# Tuning an antibody Fv against a CcdB family protein

The target is a CcdB family protein from Alphaproteobacteria: MAQYDVWALTEGDWVVDVQSDLLEPANTRVVVPLIAPDPAGRTLQRLNPILKVEADRLLLATQLIGAVRRSDLKRKIGSVSDQADAITAALDMLITGF

The starting Fv, with heavy (H:) and light (L:) chains each numbered sequentially and target residues left unprefixed, is: VH: EVQLVESGGGLIQPGGSLRLSCAASGFTFSDYWMSWVRQAPGKGLEWVSVITDEGSIYYADSVKGRFTISRDNSKNTLYLQMSSLRAEDTAVYYCARGYMKVMDYWGQGTMVTVSS VL: DIQMTQSPFTLSASVGDRVTITCRASQSIRWHLNWYQQKPGKAPKLLIYAIMYQVSGVPSRFSGSESGTDFTLTISSLQPEDFATYYCQQDYSYPYTFGQGTKVEIK

Structure prediction before any mutation:
């Protein structure tokens, strides 16, 4: 598994793996949920970017970052490595405020 | 504008059958999960069933084997076929649209009364 | 099945009060916690999904949070239109389940 892979935990329950590839052998993964977009735009765009995942547009729920077991990652949906800059900016905002 | 209009409720004897319909408009019906949720008079909410956009179907244990959810994407309509009805099935039945799991819009419901 | 336990069952409050409603899941549900508002004779209306994310049109006085095993809905300054019954709901695993509800009444 690689950084920025998108996984299903259950049907309709997707996460982005944001863990560094240097830590690939770990038995846990740091993930951020992908949830329904907020059409009202109440979230900060930098903190909660909308990502394109296959044919879907999903909100990166950066504030809900957490760890799951490798075994919880059931099916690989795809990758959002082409949107890594937006994800990195969201994580930077969450952690450092910059 | 999103609309969900339930119909087909009424009074039925125990052991009887009813088919509920939910007519949808204002959104691309085939892209959404669709659910039934019920509420007995004066009681809380109970999830009944869901059918996903890909056709996967799940039921609450209390209705499994007696209720059948289905959808007709060409008619923008969700159905609930209810059989072997019991007094405890008496409730307002709501149709709800889901952006995946999240039930973000609900109809106004149709009343089903199961009484002898 | 995952039980969702709400407290309090009934809450009396005045306009302007800060109101807090608590919901506890019988097991981990990760972020799969939604809040609904229901007024008498009306359908439920989704307020908050995934613990803290507001649906379009929901006033900013409504917020959701998590602490330990508890999920909390807070109304920072209660308004006349906020007197209703509130439900938490998990969508982590089937069957999806609701709390018993919290009726917020005028004092």
């Amino acid at each position: 598994m690689a950084q920025y892979d998108v996984w299903a935990l259950t049907e309709g329950d997707w996460v982005v793996d944001v863990q560094s590839d240097l830590l690939e052998p770990a038995n846990t993964r740091v993930v951020v949920p992908l949830i329904a977009p907020d059409p009202a735009g109440r979230t900060l765009q930098r903190l909660n970017p909308i990502l394109k995942v296959e044919a879907d547009r999903l909100l990166l729920a950066t504030q809900l970052i957490g760890a799951v077991r490798r075994s919880d990652l059931k099916r690989k949906i795809g990758s959002v490595s082409d949107q890594a800059d937006a994800i990195t900016a969201a994580l930077d905002m969450l952690i450092t405020g910059f | 504008e999103v609309q969900l209009v339930e119909s087909g409720g009424g009074l039925i004897q125990p052991g009887g059958s009813l088919r509920l319909s939910c007519a949808a408009s204002g959104f691309t019906f085939s892209d959404y999960w669709m659910s039934w949720v019920r509420q007995a008079p004066g009681k809380g909410l109970e999830w009944v069933s869901v059918i996903t956009d890909e056709g996967s179907i799940y039921y609450a244990d209390s209705v499994k084997g007696r209720f059948t959810i289905s959808r007709d994407n060409s008619k923008n309509t969700l159905y609930l076929q209810m059989s072997s009805l019991r007094a405890e099935d008496t409730a307002v039945y709501y149709c709800a649209r889901g952006y995946m799991k999240v039930m973000d819009y609900w109809g106004q419901g149709t009343m089903v009364t199961v009484s002898s | 099945d995952i039980q969702m336990t709400q407290s309090p069952f009934t809450l009396s409050a005045s306009v302007g009060d800060r109101v807090t409603i608590t919901c506890r899941a019988s097991q981990s549900i990760r972020w799969h916690l939604n809040w609904y508002q229901q007024k008498p004779g009306k359908a439920p209306k989704l307020l908050i999904y995934a613990i803290m994310y507001q649906v379009s049109g929901v006033p900013s006085r409504f917020s959701g949070s998590e602490s330990g095993t508890d999920f909390t809905l807070t109304i920072s300054s209660l308004q006349p239109e906020d007197f209703a019954t509130y439900y938490c709901q998990q969508d982590y695993s089937y069957p999806y389940t609701f709390g018993q509800g919290t009726k917020v009444e005028i004092k």

Every verdict on binding here comes from scoring a predicted interface, so structures and outcomes alike are computed rather than measured.

## L:Y53F and L:Y92F

The mutant with L:Y53F and L:Y92F is a better predicted binder than the starting design. In CDR-L2, L:Y53 lies against I35, T43, A61 and L64 and hydrogen-bonds to Q63. Phenylalanine gives up that bond and the T43 contact but reaches L59, and a plain ring plausibly suits this greasy patch.

L:92, in CDR-L3, makes no lasting contact in either form, though the swaps are not tested separately. Both carry forward into the baseline, the best design so far.

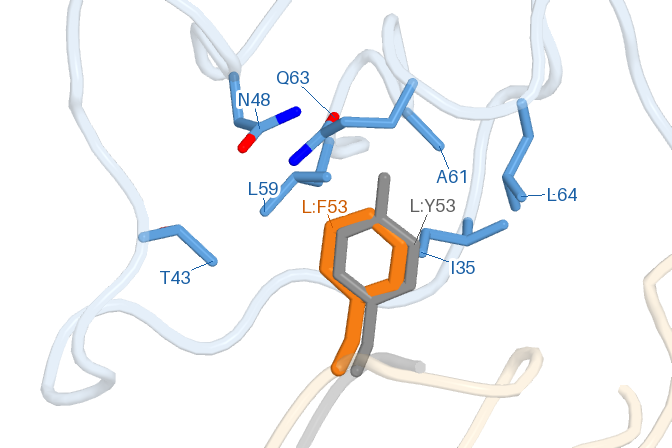
L:Y53F beside I35, L59, A61, Q63 and L64, with the old side chain gray, the new one orange and target residues blue. Throughout, dashed lines are the polar contacts of just the one model drawn; only those that persist from model to model count as bonds in the text.

## H:Y99V, L:A50S and L:F53Q

Together, H:Y99V, L:A50S and L:F53Q are predicted to impair binding severely. In the baseline, H:Y99 of CDR-H3 rests on A36, P37 and L58 and hydrogen-bonds to the R57 backbone, while L:A50 and L:F53 both touch I35. The mutant cannot be placed reliably on the target. Removing two rings and adding polar groups beside I35 probably costs hydrophobic packing.

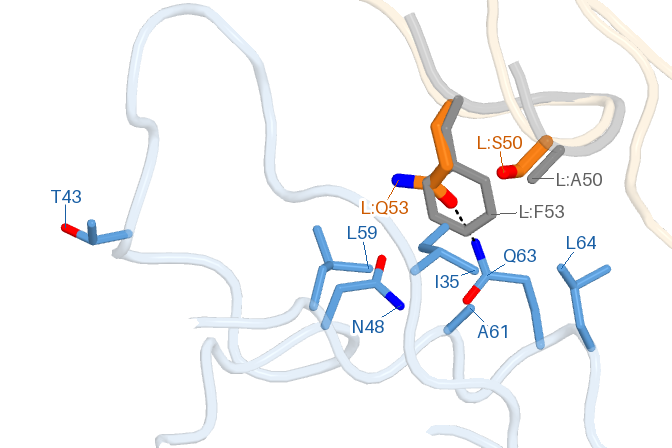
L:F53Q and L:A50S, with target residues including I35, L59, A61 and L64.

## H:K101Q and L:W31M

Combining H:K101Q with L:W31M gives a far poorer predicted binder. H:K101 only grazes the stretch from T10 to D13, whereas L:W31 of CDR-L1 spreads across L9, V15, P33 and L64. No trustworthy pose emerges. Methionine may be too narrow to replace the indole, but the lost lysine charge could matter too.

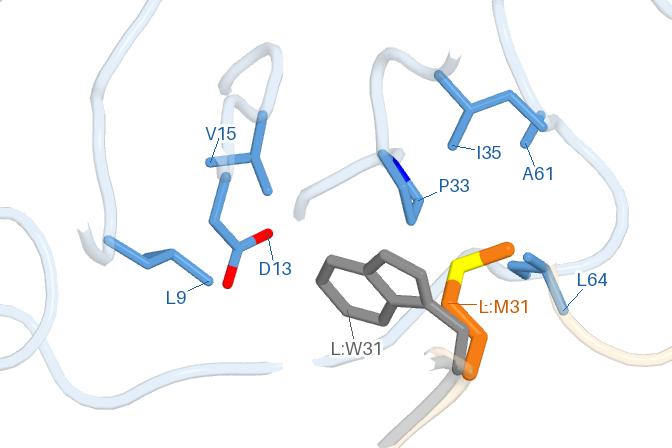
L:W31M laid onto the baseline's pose, near L9, V15, P33 and L64.

## H:M100F and L:F53L

The H:M100F and L:F53L mutant is far inferior by the score. Flexible H:M100 fits against G12, W14 and L58, where a rigid ring might be awkward. Leucine keeps L:53 hydrophobic but lacks phenylalanine's flat face. Both explanations are tentative, since the mutant's placement is uncertain.

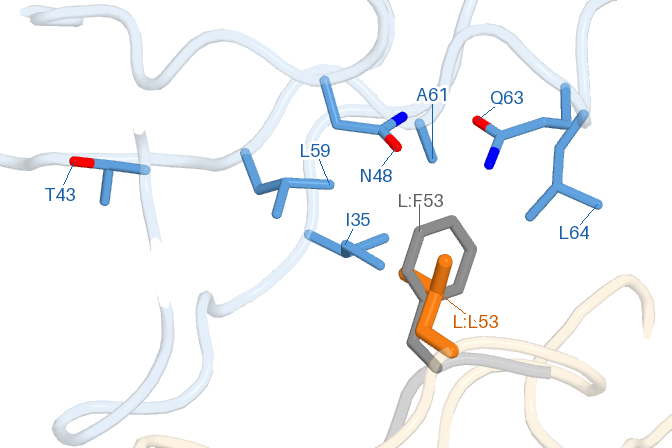
L:F53L among target residues I35, L59, A61 and L64.

## H:V102W, L:R30K and L:S56L

With H:V102W, L:R30K and L:S56L, the Fv is a much poorer predicted binder. H:W102 leans on I35 and A36, where valine only brushed A36, and L:L56 adds G41 to serine's contacts with D38 and A40. Meanwhile, L:30 trades its salt bridge to D72 for bridges to E11 and D13.

Elsewhere, H:W33 leaves E11 and G12, and H:S56 loses its hydrogen bond to E11. The local gains may come at the expense of the heavy chain's hold on this target loop.

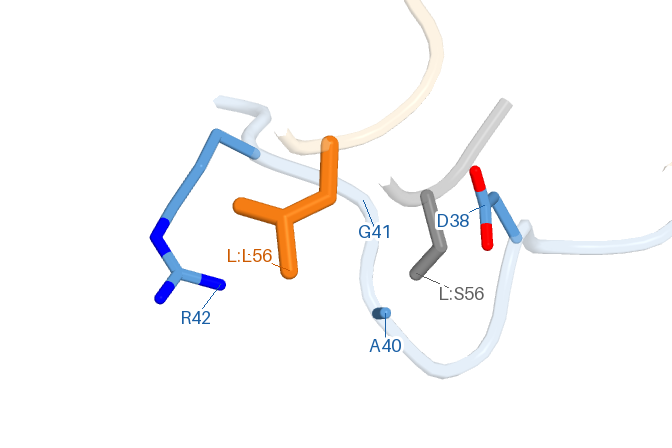
L:S56L next to D38, A40, G41 and R42.

## L:A50F and L:V55H

Swapping in L:A50F and L:V55H is predicted to impair binding. Phenylalanine touches I35 just as alanine does, and L:55 stays at the fringe of D38. L:Q54 gains a hydrogen bond to R42, but L:F53 loses L59, suggesting that bulk at L:50 nudges the neighboring ring out of place.

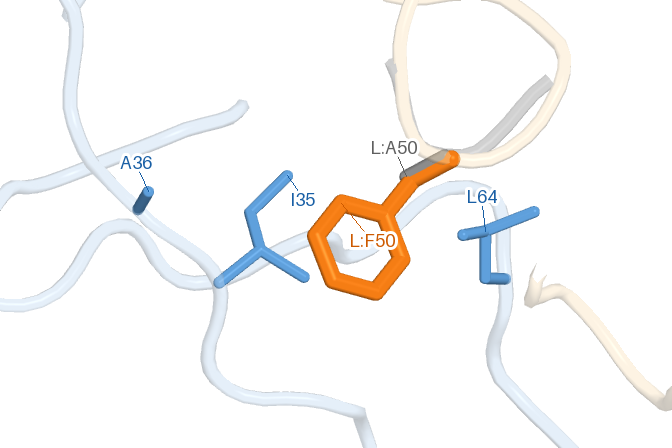
L:A50F with I35, A36 and L64.

## H:M100L, L:A50W and L:V55K

The trio H:M100L, L:A50W and L:V55K is far inferior to the baseline by the score. Leucine at H:100 loses W14 and L58 and scarcely reaches G12. Tryptophan at L:50 finds no partner beyond I35, and L:K55 forms no salt bridge with nearby D38. L:Y49 stops packing against A36 and L:F53 again loses L59, consistent with crowding around L:50.

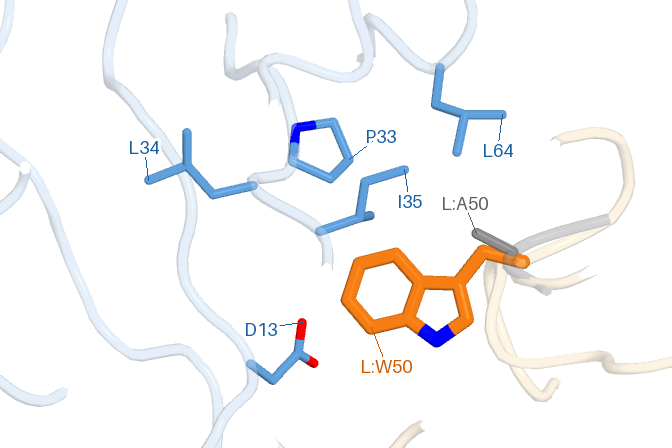
L:A50W alongside D13, P33, L34, I35 and L64.

## H:T52D, L:F53V and L:V55M

H:T52D, L:F53V and L:V55M yield a far poorer predicted binder, with no dependable model of the complex. H:T52 sits at the edge of E11, so aspartate there may be repelled. Valine is probably too short to cover the patch under L:F53, while L:V55 has only a glancing contact with D38 to lose.

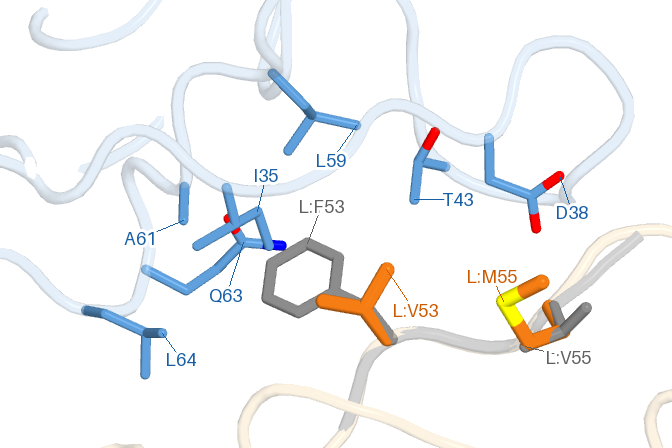
L:F53V and L:V55M laid onto the baseline's pose, near I35, D38, L59 and L64.

## L:A50I and L:Q54R

Pairing L:A50I with L:Q54R is predicted to impair binding greatly. L:50 still meets I35, and L:54 only skims D38 before and after. Branched isoleucine may fit badly where alanine sat, but the contacts do not explain so large a drop.

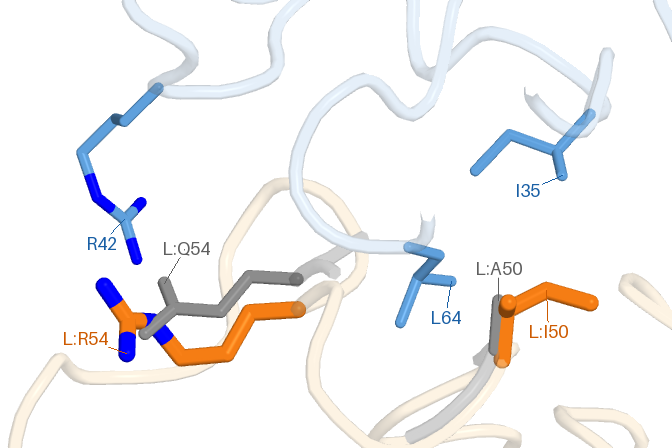
L:A50I and L:Q54R with I35, R42 and L64.

## L:R30F and L:Y49W

The mutant carrying L:R30F and L:Y49W is inferior by the score. Phenylalanine at L:30 forfeits the D72 salt bridge and finds no replacement. At framework position L:49, tryptophan keeps the I35 contact and the hydrogen bond to the A36 backbone, while its packing shifts from A36 to P37 and D38. H:W33 and H:S56 also let go of the E11 loop, which may add to the cost.

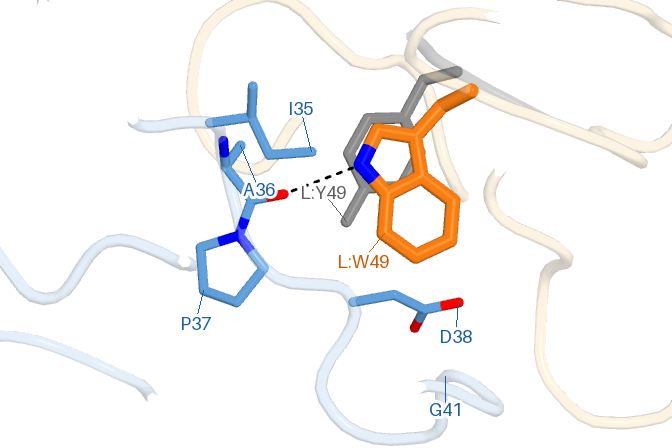
L:Y49W beside I35, A36, P37 and D38.

## H:Y58F and L:M52Y

H:Y58F plus L:M52Y makes a poorer predicted binder. Without its hydroxyl, H:58 in CDR-H2 loses its hydrogen bond to E11 and has no stable contact left. Tyrosine at L:52 keeps methionine's contact with L64 but drops Q63, which L:F53 now touches. Trimming a tyrosine's hydroxyl plausibly costs more beside a carboxylate than on a greasy patch, though either swap could be responsible.

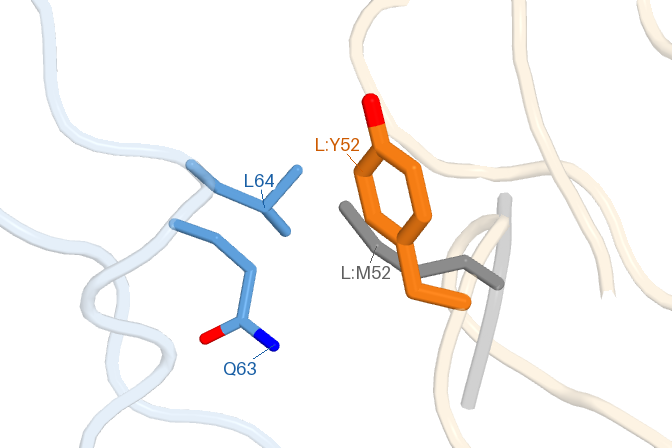
L:M52Y next to Q63 and L64.

## H:S56T and L:F53M

Introducing H:S56T and L:F53M leaves the design far inferior by the score. Threonine retains a hydroxyl yet misses serine's hydrogen bond to E11. Methionine at L:53 holds on to L59 but surrenders I35, A61 and L64. H:W33 also comes off E11 and G12, and H:M100 off L58. New light-chain contacts with D13 and the D38 backbone apparently cannot compensate.

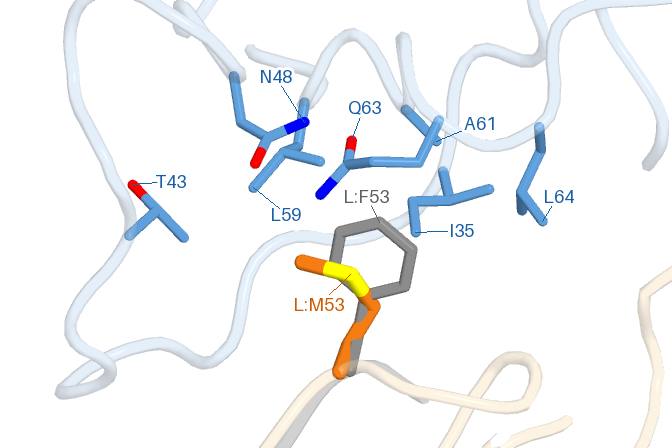
L:F53M amid I35, L59, A61 and L64.

## H:K101T and L:Y49I

The swaps H:K101T and L:Y49I are predicted to impair binding sharply. Neither new side chain keeps in contact with the target. L:49 thus loses its packing on I35 and A36, along with the bond to the A36 backbone that an isoleucine side chain cannot donate. H:W33 and H:S56 disengage from the E11 loop as L:R30 and L:W31 pick up D13, hinting at a shifted fit.

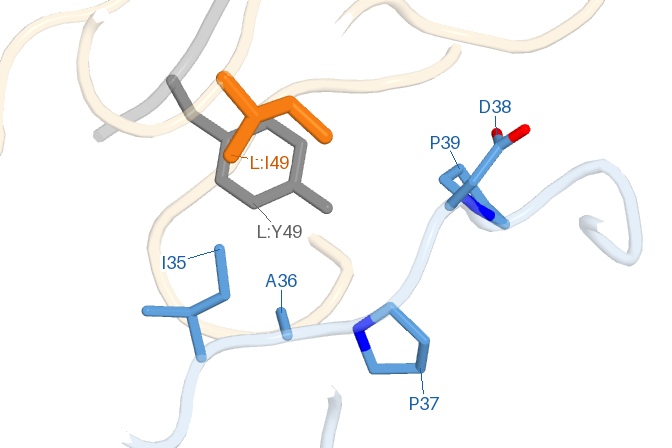
L:Y49I along the target stretch from I35 to P39.

## H:S56D and L:Y49F

With H:S56D and L:Y49F, the mutant is a poorer predicted binder. Aspartate at H:56 loses the hydrogen bond to E11, as might be expected of one acid near another. L:F49 stays on I35 but, lacking the hydroxyl that bonded to A36, settles against P39 and A40. H:W33 slips off E11 and G12 as well.

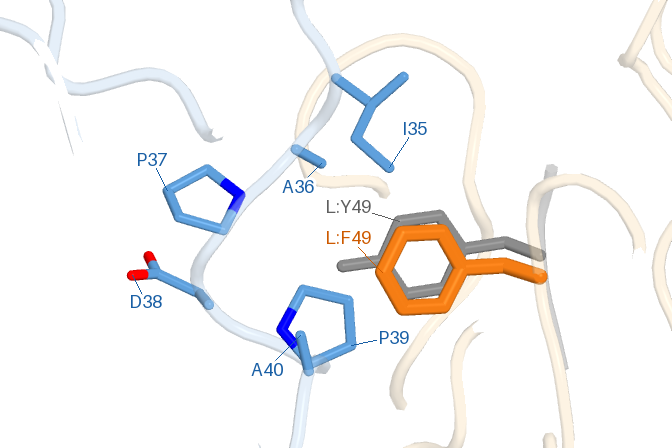
L:Y49F with the target segment from I35 to A40.

## H:M100R, H:V102Q and L:S56R

Together, H:M100R, H:V102Q and L:S56R are predicted to improve binding. Arginine at H:100 preserves methionine's contacts with G12, W14 and L58 and adds a salt bridge to the target's D56. Its long stem seems to stand in for methionine while its charged tip reaches the acid.

H:Q102, like valine, barely reaches A36. L:R56 lies against D38, replacing serine's backbone hydrogen bond to that residue and its contact with A40. The salt bridge is an appealing explanation, but no swap is isolated here. All three join the baseline.

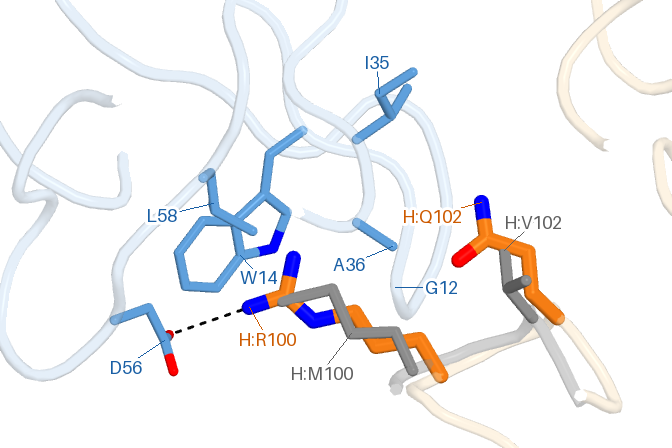
H:M100R and H:V102Q with target residues G12, W14, A36, D56 and L58.

## H:R100V, L:D91S and L:S93T

Against the updated baseline, the mutant with H:R100V, L:D91S and L:S93T is inferior by the score. Valine touches A36 but gives up G12, W14, L58 and the D56 salt bridge. The two CDR-L3 positions make no persistent contact before or after. L:R30 gains L9 and T10, while H:W33 loses E11 and G12. The result fits a preference for length and positive charge at H:100, although indirect effects from CDR-L3 remain possible.

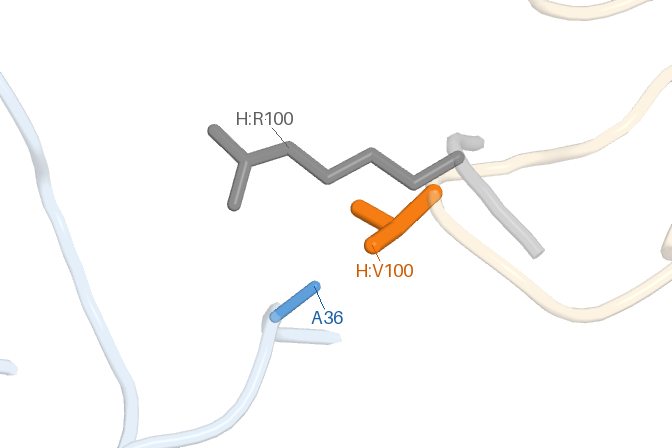
H:R100V near A36, with the old binder laid onto the new pose.

## The final design

The best design carries L:Y53F, L:Y92F, H:M100R, H:V102Q and L:S56R, and is a far better predicted binder than the start.

Its sequence is: VH: EVQLVESGGGLIQPGGSLRLSCAASGFTFSDYWMSWVRQAPGKGLEWVSVITDEGSIYYADSVKGRFTISRDNSKNTLYLQMSSLRAEDTAVYYCARGYRKQMDYWGQGTMVTVSS VL: DIQMTQSPFTLSASVGDRVTITCRASQSIRWHLNWYQQKPGKAPKLLIYAIMFQVRGVPSRFSGSESGTDFTLTISSLQPEDFATYYCQQDFSYPYTFGQGTKVEIK

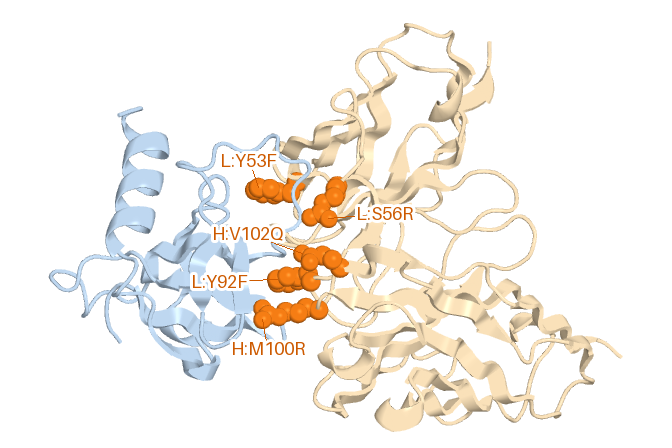
The whole final complex, with the target pale blue, the binder pale orange and side chains that differ from the start as orange spheres.

## What this target wants from a binder

Every mutant combines swaps, so preferences at single positions are inferences. On the light chain, the predictions favor aromatic rings over the target's hydrophobic surface: phenylalanine at L:53 for I35, L59, A61 and L64, and tryptophan at L:31 for L9, V15, P33 and L64. They also favor tyrosine at L:49, bonded to the A36 backbone, and a small alanine at L:50 against I35.

The target's acids appear to want positive charges and hydrogen-bond donors. In the final model, H:R100 pairs with D56, H:K101 with D13 and L:R30 with D72. H:T52, H:S56 and H:Y58 hydrogen-bond to E11, while H:W33 covers E11 and G12.

The predictions argue against bulk at L:50, nonaromatic residues at L:53, and new acids or missing hydroxyls around E11. They favor keeping the heavy chain seated on that loop: every mutant in which H:W33 leaves E11 and G12 is a poorer predicted binder, whatever it gains elsewhere.